# Tuning a nanobody against a YdhG-like domain

The surface this nanobody covers is built from two helical stretches and their neighbouring loops, where acidic side chains and lysines surround exposed prolines, a methionine and a leucine. It belongs to a YdhG-like domain-containing protein from Eubacteriales. All structures and outcomes here are computed, not measured, with each effect judged by comparing predicted interfaces.

Target sequence: MKSKYTLKTQPTDKDPMQVIDSIPDEKKQADAKTLLDIFEKTVGKPPVVWGEKFIGYGTCKYRCASGYSGEIYATGFSVTKRKITLHLYLDEPELQSYLKRLGKTTSGKSCVYINKLADIDTSVLAEMLGKAMSYASKLSDKDA

Starting nanobody: EVQLVESGGGLVQAGGSLRLSCVASGIISSLKYMAWYRQPPGNERDWVATIAGDYIRYADSVKGRFTVSRDNAKNTLYLQMNSLEPEDTATYYCWDNKHRIWGQGTLVTVSS

Backbone model:
Amino acid sequence: MKSKYTLKTQPTDKDPMQVIDSIPDEKKQADAKTLLDIFEKTVGKPPVVWGEKFIGYGTCKYRCASGYSGEIYATGFSVTKRKITLHLYLDEPELQSYLKRLGKTTSGKSCVYINKLADIDTSVLAEMLGKAMSYASKLSDKDA
Amino acid sequence: EVQLVESGGGLVQAGGSLRLSCVASGIISSLKYMAWYRQPPGNERDWVATIAGDYIRYADSVKGRFTVSRDNAKNTLYLQMNSLEPEDTATYYCWDNKHRIWGQGTLVTVSS
């Protein structure tokens, strides 16, 4: 049981600045530093590196249909040479409504994918982050 | 194992200054990302300032008035707080990101 779920994303003691500084593309690295600034100012919680590269903020309780439950970051981002990933709860309709204002994006179930920060409006991102943190808090409170 | 101890809080009049210290029991030079947070009475903990190498950032409410710094030789993180306002009244906490630990906090009270 432990090993089945310990392969999922877990919090680490990695330094978020070391993760960011290791990004080989200078433009992506600069974007990652700007994202760190935006998330720090908006979320107001410390960053924690999850897995290899994901910089997460806050915690959120969840329960899967399979019966697995636990805690994960409430929101966060990762930056690779190719893509920026933002965890923003896009399966929530209120958050999905921001996509047209946000800019040039593609999306999955919970995440927004962008090539560079210049493709989006960062003030809209900050609005989305505020809503995302509120939504994550409501999910945790449901189990109380 | 790293522990963090804040000190330097107290009662100060508006317009005054305080310097907070956060002494780490371990070797602070191995601690990259550190921060100050504060919890006003009856409110949630808010971010104040972060220092991680050359990355230094401040909350808008304190920018220009507060300065975060660290002295690796003394294993100490500092927060210099100038031009204090009553709204700065809070318990101030030091954060070490590597170990995900908080200090115990030090109370700052700014009287009008």

Numbering is sequential along each chain, with no antibody scheme. Target residues are marked as such, and the rest belong to the nanobody. Each round modifies the parent, meaning the best design so far.

## Round 1: K98W

K98 in CDR3 only grazes target D13. With tryptophan there, the design ranks worse and is dropped. The model finds no reliable pose, so contacts cannot explain the loss, though a large aromatic may be a poor match for this acidic loop.

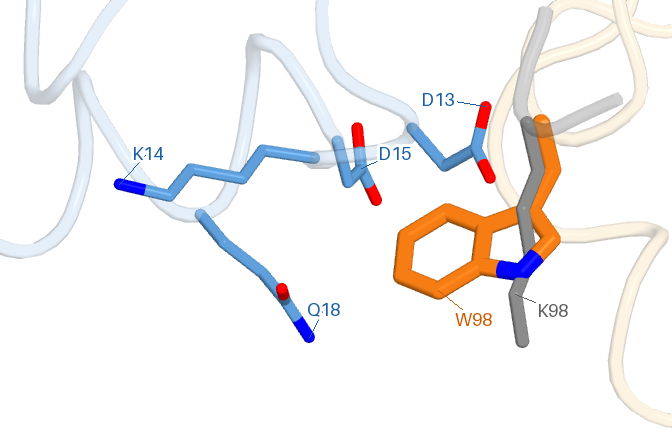
K98W near target D13, K14, D15 and Q18, with the old side chain gray, the new one orange and target residues blue. In every panel, a dashed line is a polar contact in that particular model; some don't hold up in repeat predictions, and the text doesn't count them.

## Round 2: R100I

R100, also in CDR3, rests against target P11 and V48. Predicted affinity rises with isoleucine, and this becomes the parent.

I100 itself only brushes target T12, D13 and V48. However, W95 now packs against target V48, and K98 forms a salt bridge with target D13. The gain may be indirect, with a shorter side chain letting the loop settle.

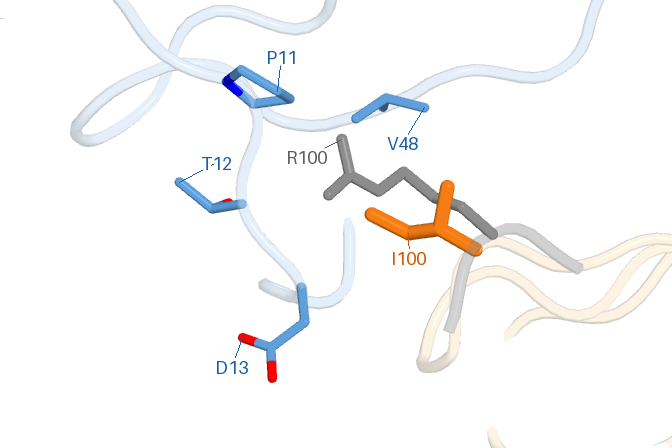
R100I beside target P11, T12, D13 and V48.

## Round 3: G53R + D54S + Y55R

In CDR2, G53 and D54 make no lasting contact, while Y55 lies against target M17, K33 and L36. The variant ranks about the same, so the parent stays.

S54 hydrogen-bonds to target D21, and R53 skims target D15 and Q18. R55 touches target M17 and pairs with target D21, but sits near the like charge of target K33. T50 loses its hydrogen bond to target E40, and K98 loses its salt bridge. Gains and losses plausibly cancel.

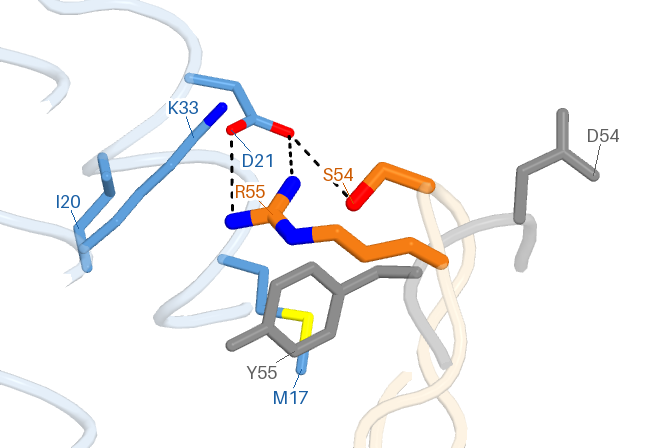
Y55R and D54S with target M17, I20, D21 and K33.

## Round 4: A52D + G53R + D54S

A52 touches target M17, while G53 and D54 have no steady partner. This combination ranks better and is carried forward.

R53 makes a salt bridge with target D15. D52 keeps the methionine contact, although it lies near that same aspartate, and S54 holds nothing. K98 also packs against target D13. The new charge pair is a reasonable explanation, but no replacement is isolated here.

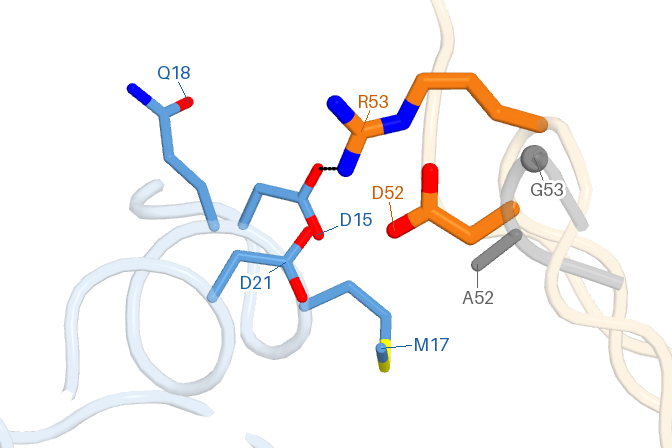
A52D and G53R with target D15, M17, Q18 and D21.

## Round 5: M34S + Y55R

M34 in CDR1 has no regular target contact. Y55 leans on target M17 and L36 and hydrogen-bonds to target D37. Predicted affinity rises, giving a new parent.

S34 stays out of contact, while R55 forms a salt bridge with target D37. R53 now lies on target M17 and pairs with target D21, Y33 reaches target L36, and D52 is no longer close to target D15. Some contacts go, including K32 on target D15. Better charge matching along the helices probably helps, though M34S could contribute indirectly.

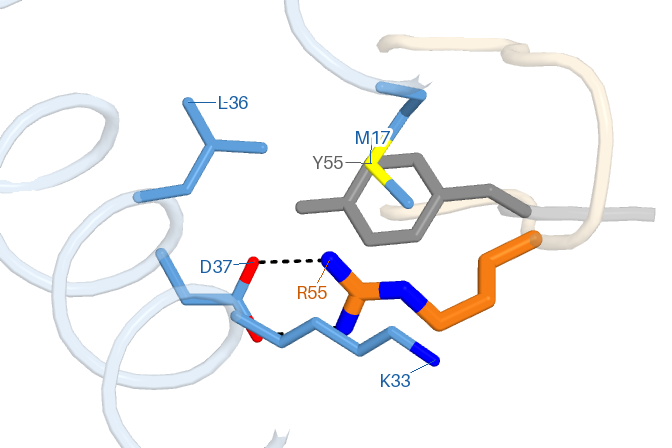
Y55R among target M17, K33, L36 and D37.

## Round 6: R53K + S54I + R55F

R53 engages target M17 and D21, S54 grazes target M17, and R55 pairs with target D37. The result ranks far worse than the parent, which stands.

No trustworthy pose emerges. Phenylalanine cannot make a salt bridge and lysine has less reach than arginine, but the blame cannot be divided among the replacements.

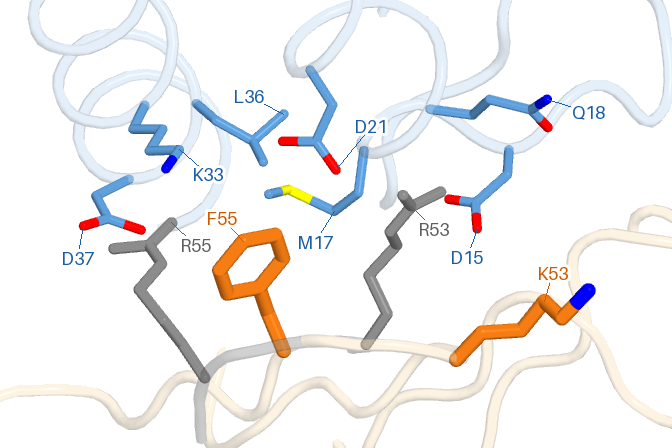
R55F and R53K near target M17, D21, L36 and D37.

## Round 7: Y33F + R55E

Y33 in CDR1 nestles against target P16, M17, L36 and P47, and hydrogen-bonds to target E40. R55 pairs with target D37. Predicted affinity falls steeply, and both replacements are discarded.

The binding mode is left uncertain. Phenylalanine lacks the tyrosine hydroxyl, and glutamate would put a negative charge next to target D37, so either could be costly.

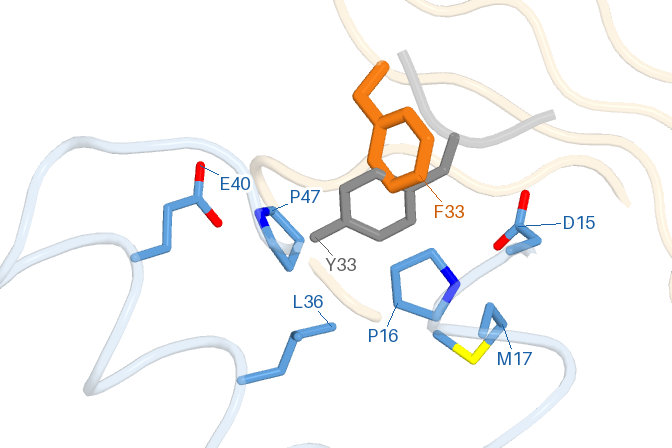
Y33F with target P16, M17, L36, E40 and P47.

## Round 8: K32T + R53K + R57I

K32 just reaches target D15, R53 contacts target M17 and D21, and R57 in CDR2 forms salt bridges with target D37 and E40. This variant ranks far worse and is set aside.

T32 hydrogen-bonds to target D15, and K53 keeps the bridge to target D21 but not the methionine contact. I57 hardly meets either acid, and Y33 comes off target M17 and L36. Losing the charge at 57 is a likely cause, although it is not separated from the other changes.

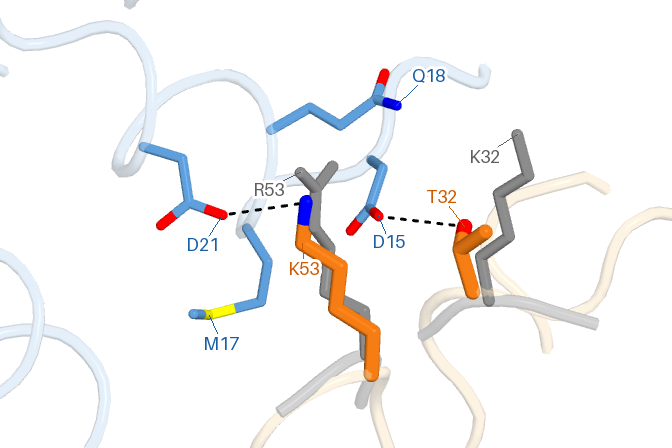
R53K and K32T with target D15, M17, Q18 and D21.

## Round 9: D52I

D52 sits against target M17. With isoleucine, predicted affinity falls sharply, so aspartate stays.

A hydrophobic residue might seem a natural partner for methionine, yet the model cannot place this variant with confidence. Since alanine fitted here earlier, the site may lack room for a bulky, branched side chain.

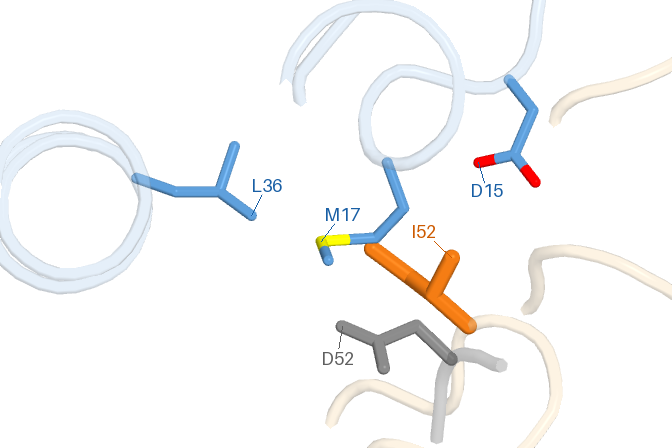
D52I beside target D15, M17 and L36.

## Round 10: R57W

R57 spans the carboxylates of target D37 and E40. The tryptophan variant ranks far worse and is not kept.

There is no dependable pose to inspect. This replacement is made alone, though, and together with round 8 it suggests that the acidic patch calls for a positive charge that hydrophobic bulk cannot supply.

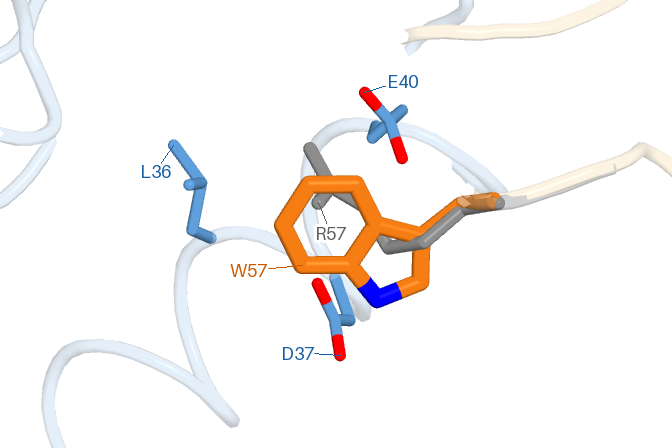
R57W near target L36, D37 and E40.

## Round 11: Y33W + R55L + W95F

Y33 covers target P16, M17, L36 and P47 and bonds to target E40. R55 pairs with target D37, and W95 in CDR3 lies on target P46 and P47. Predicted affinity falls a long way, leaving the parent in place.

The model settles on no clear pose. Resizing both rings could spoil their fit against the prolines, and leucine removes a charge, but these effects cannot be separated.

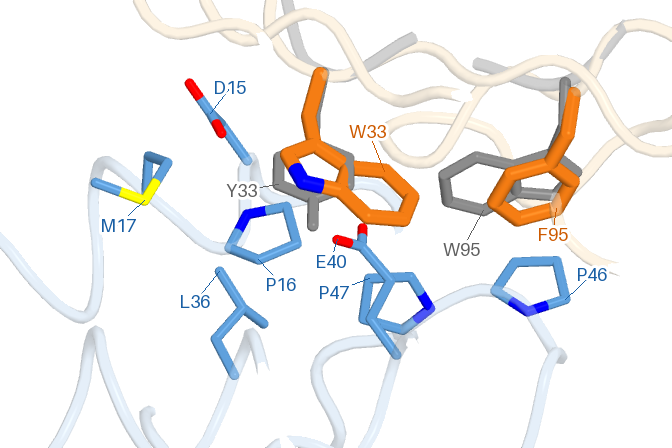
Y33W and W95F with target P16, M17, L36, E40, P46 and P47.

## Round 12: K32I + Y33R + R53S

K32 brushes target D15, Y33 joins target E40 and the nonpolar patch beside it, and R53 holds target M17 and D21. The combination ranks worse and is dropped.

I32 packs against target D15. R33 keeps target P16 and P47 and forms a salt bridge with target E40, but gives up target M17 and L36. S53 has no partner, and D52 also leaves the methionine. The new bridge apparently does not repay these losses.

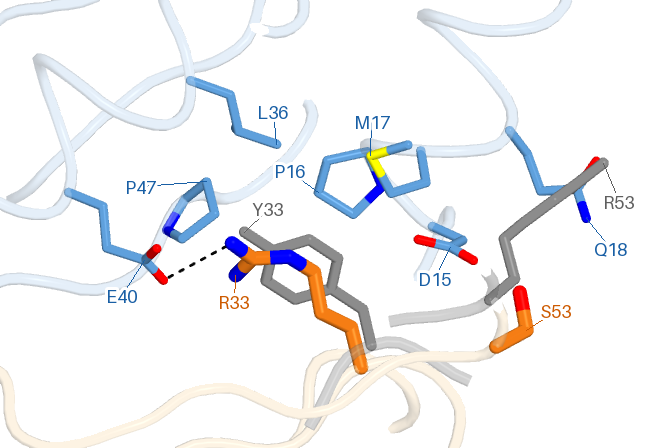
Y33R and R53S with target P16, M17, L36, E40 and P47.

## Round 13: I28V + R53G + R55Y

I28 in CDR1 makes no steady contact, while R53 and R55 pair with target D21 and D37 respectively. Predicted affinity falls, and the parent is retained.

Neither V28 nor G53 engages the target, and Y55 returns to target M17 and L36. R57 loses its bridge to target E40, and D52 is again close to target D15. Aromatic packing seems not to make up for the missing charge pairs.

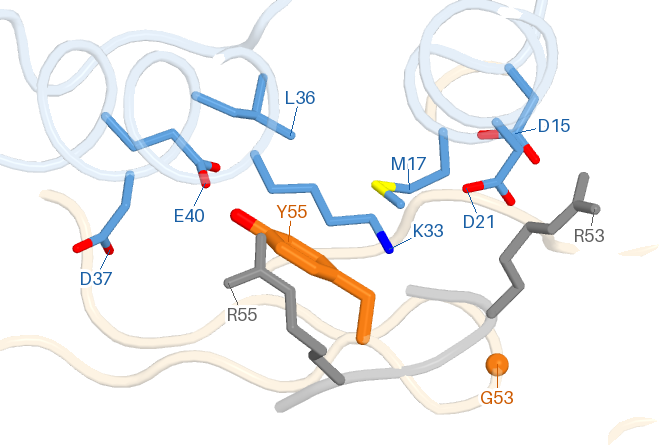
R55Y and R53G with target M17, D21, L36 and D37.

## Round 14: D52S + S54N

D52 rests on target M17, which S54 only skims. The pair ranks worse, so neither is adopted.

S52 keeps the methionine contact, N54 hydrogen-bonds to target D21, and R55 gains packing on target M17. W95 comes off target P47, but overall the contacts do not clearly explain the decline.

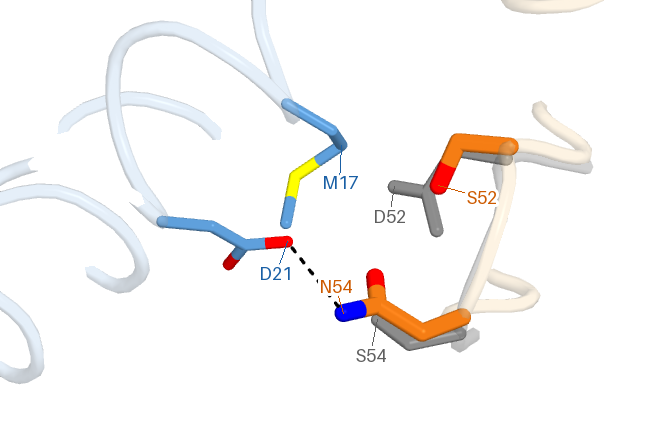
D52S and S54N beside target M17 and D21.

## Round 15: R53M

R53 lies along target M17 and ends at target D21. With methionine, predicted affinity falls and the replacement is rejected.

M53 finds no stable contact, while Y33 loses target L36 and W95 loses target P47. A long, flexible chain is not enough here. Arginine's charged tip may be what holds its stem against target M17.

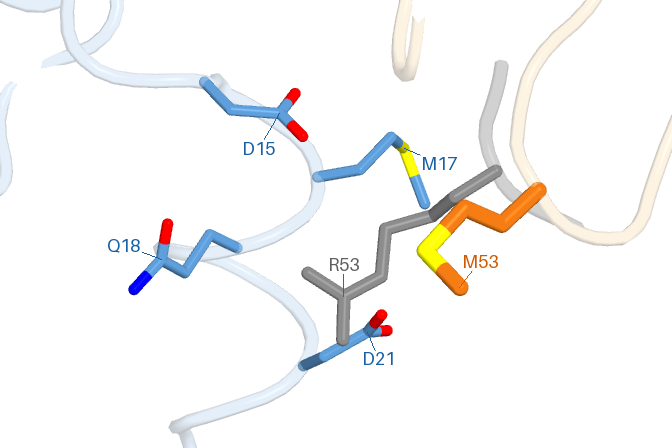
R53M with target D15, M17, Q18 and D21.

## Round 16: R55I

R55 makes a salt bridge with target D37. Isoleucine ranks far worse, and the parent is unchanged.

I55 only brushes target M17. Y33 loses target M17 and L36, T50 loses its bond to target E40, and D52 ends up near target D15. Isoleucine offers neither arginine's charge nor tyrosine's broad packing, which may be why neighbouring contacts loosen too.

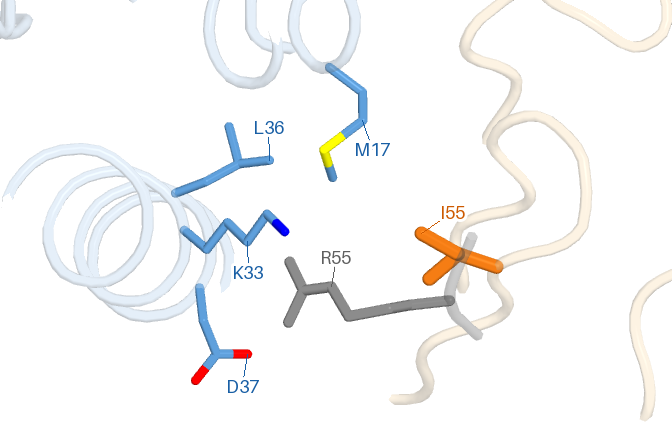
R55I among target M17, K33, L36 and D37.

## Round 17: R53G + R55Y

The parent's R53 contacts target M17 and D21, and its R55 pairs with target D37. Restoring the starting residues makes predicted affinity fall, so the arginines remain.

G53 holds nothing, while Y55 packs against target M17 and L36 and hydrogen-bonds to the backbone of target D37. R57 again lets go of target E40. The resemblance to round 13 suggests that I28V was not needed for that loss.

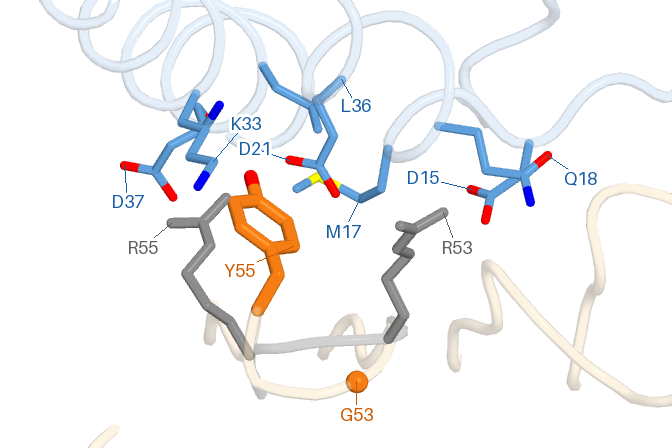
R55Y and R53G near target D15, M17, D21, L36 and D37.

## Round 18: R57Y + K98H

R57 bridges target D37 and E40, and K98 both packs against and pairs with target D13. This variant ranks far worse and is discarded.

No convincing pose is found. Tyrosine is neutral and histidine mostly so, which probably weakens charge pairing at both sites, though their shares are unknown.

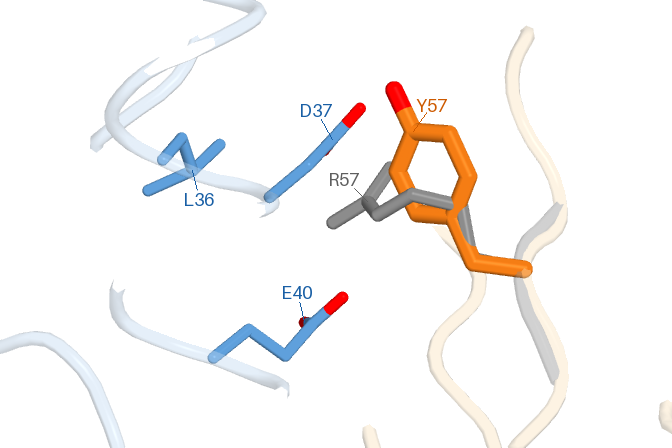
R57Y near target L36, D37 and E40.

## The best design

The round 5 design is the best overall, carrying M34S + A52D + G53R + D54S + Y55R + R100I. It ranks far better than the starting nanobody, and its interface is predicted with confidence.

Final sequence: EVQLVESGGGLVQAGGSLRLSCVASGIISSLKYSAWYRQPPGNERDWVATIDRSRIRYADSVKGRFTVSRDNAKNTLYLQMNSLEPEDTATYYCWDNKHIIWGQGTLVTVSS

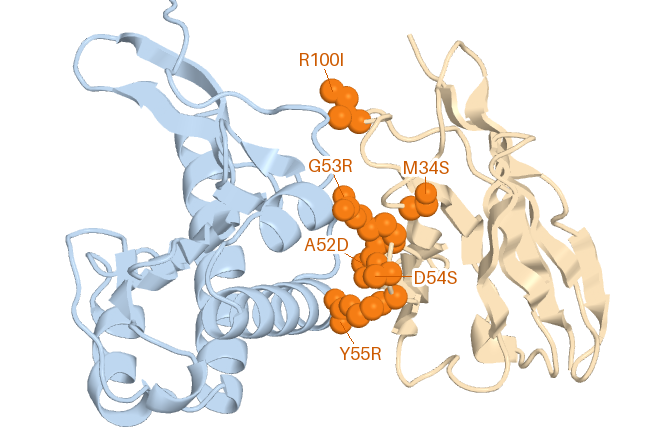
The final complex, with the target pale blue, the nanobody pale orange and side chains that differ from the start as orange spheres.

## What this target wants

The predictions favor positive charges facing the target's acids: R53 at target D21, R55 at target D37, R57 across target D37 and E40, and K98 at target D13. Single replacements support the arginines at 53, 55 and 57 most directly.

Beside them, the models keep aromatics on the nonpolar surface. Y33 covers target P16, M17, L36 and P47 and, like T50, hydrogen-bonds to target E40. W95 and framework residues Y37 and W102 gather around target P46. Framework W47 lies on target E40, K41 and G44, and D60 pairs with target K41. Those framework residues are never varied, and Y33 and W95 change only in combinations, so their individual requirements are less certain.

The predictions also favor a small side chain at 52 and isoleucine over arginine at 100. They argue against a bulky, branched residue at 52, tryptophan at 98, and above all trading the CDR2 arginines for hydrophobic side chains.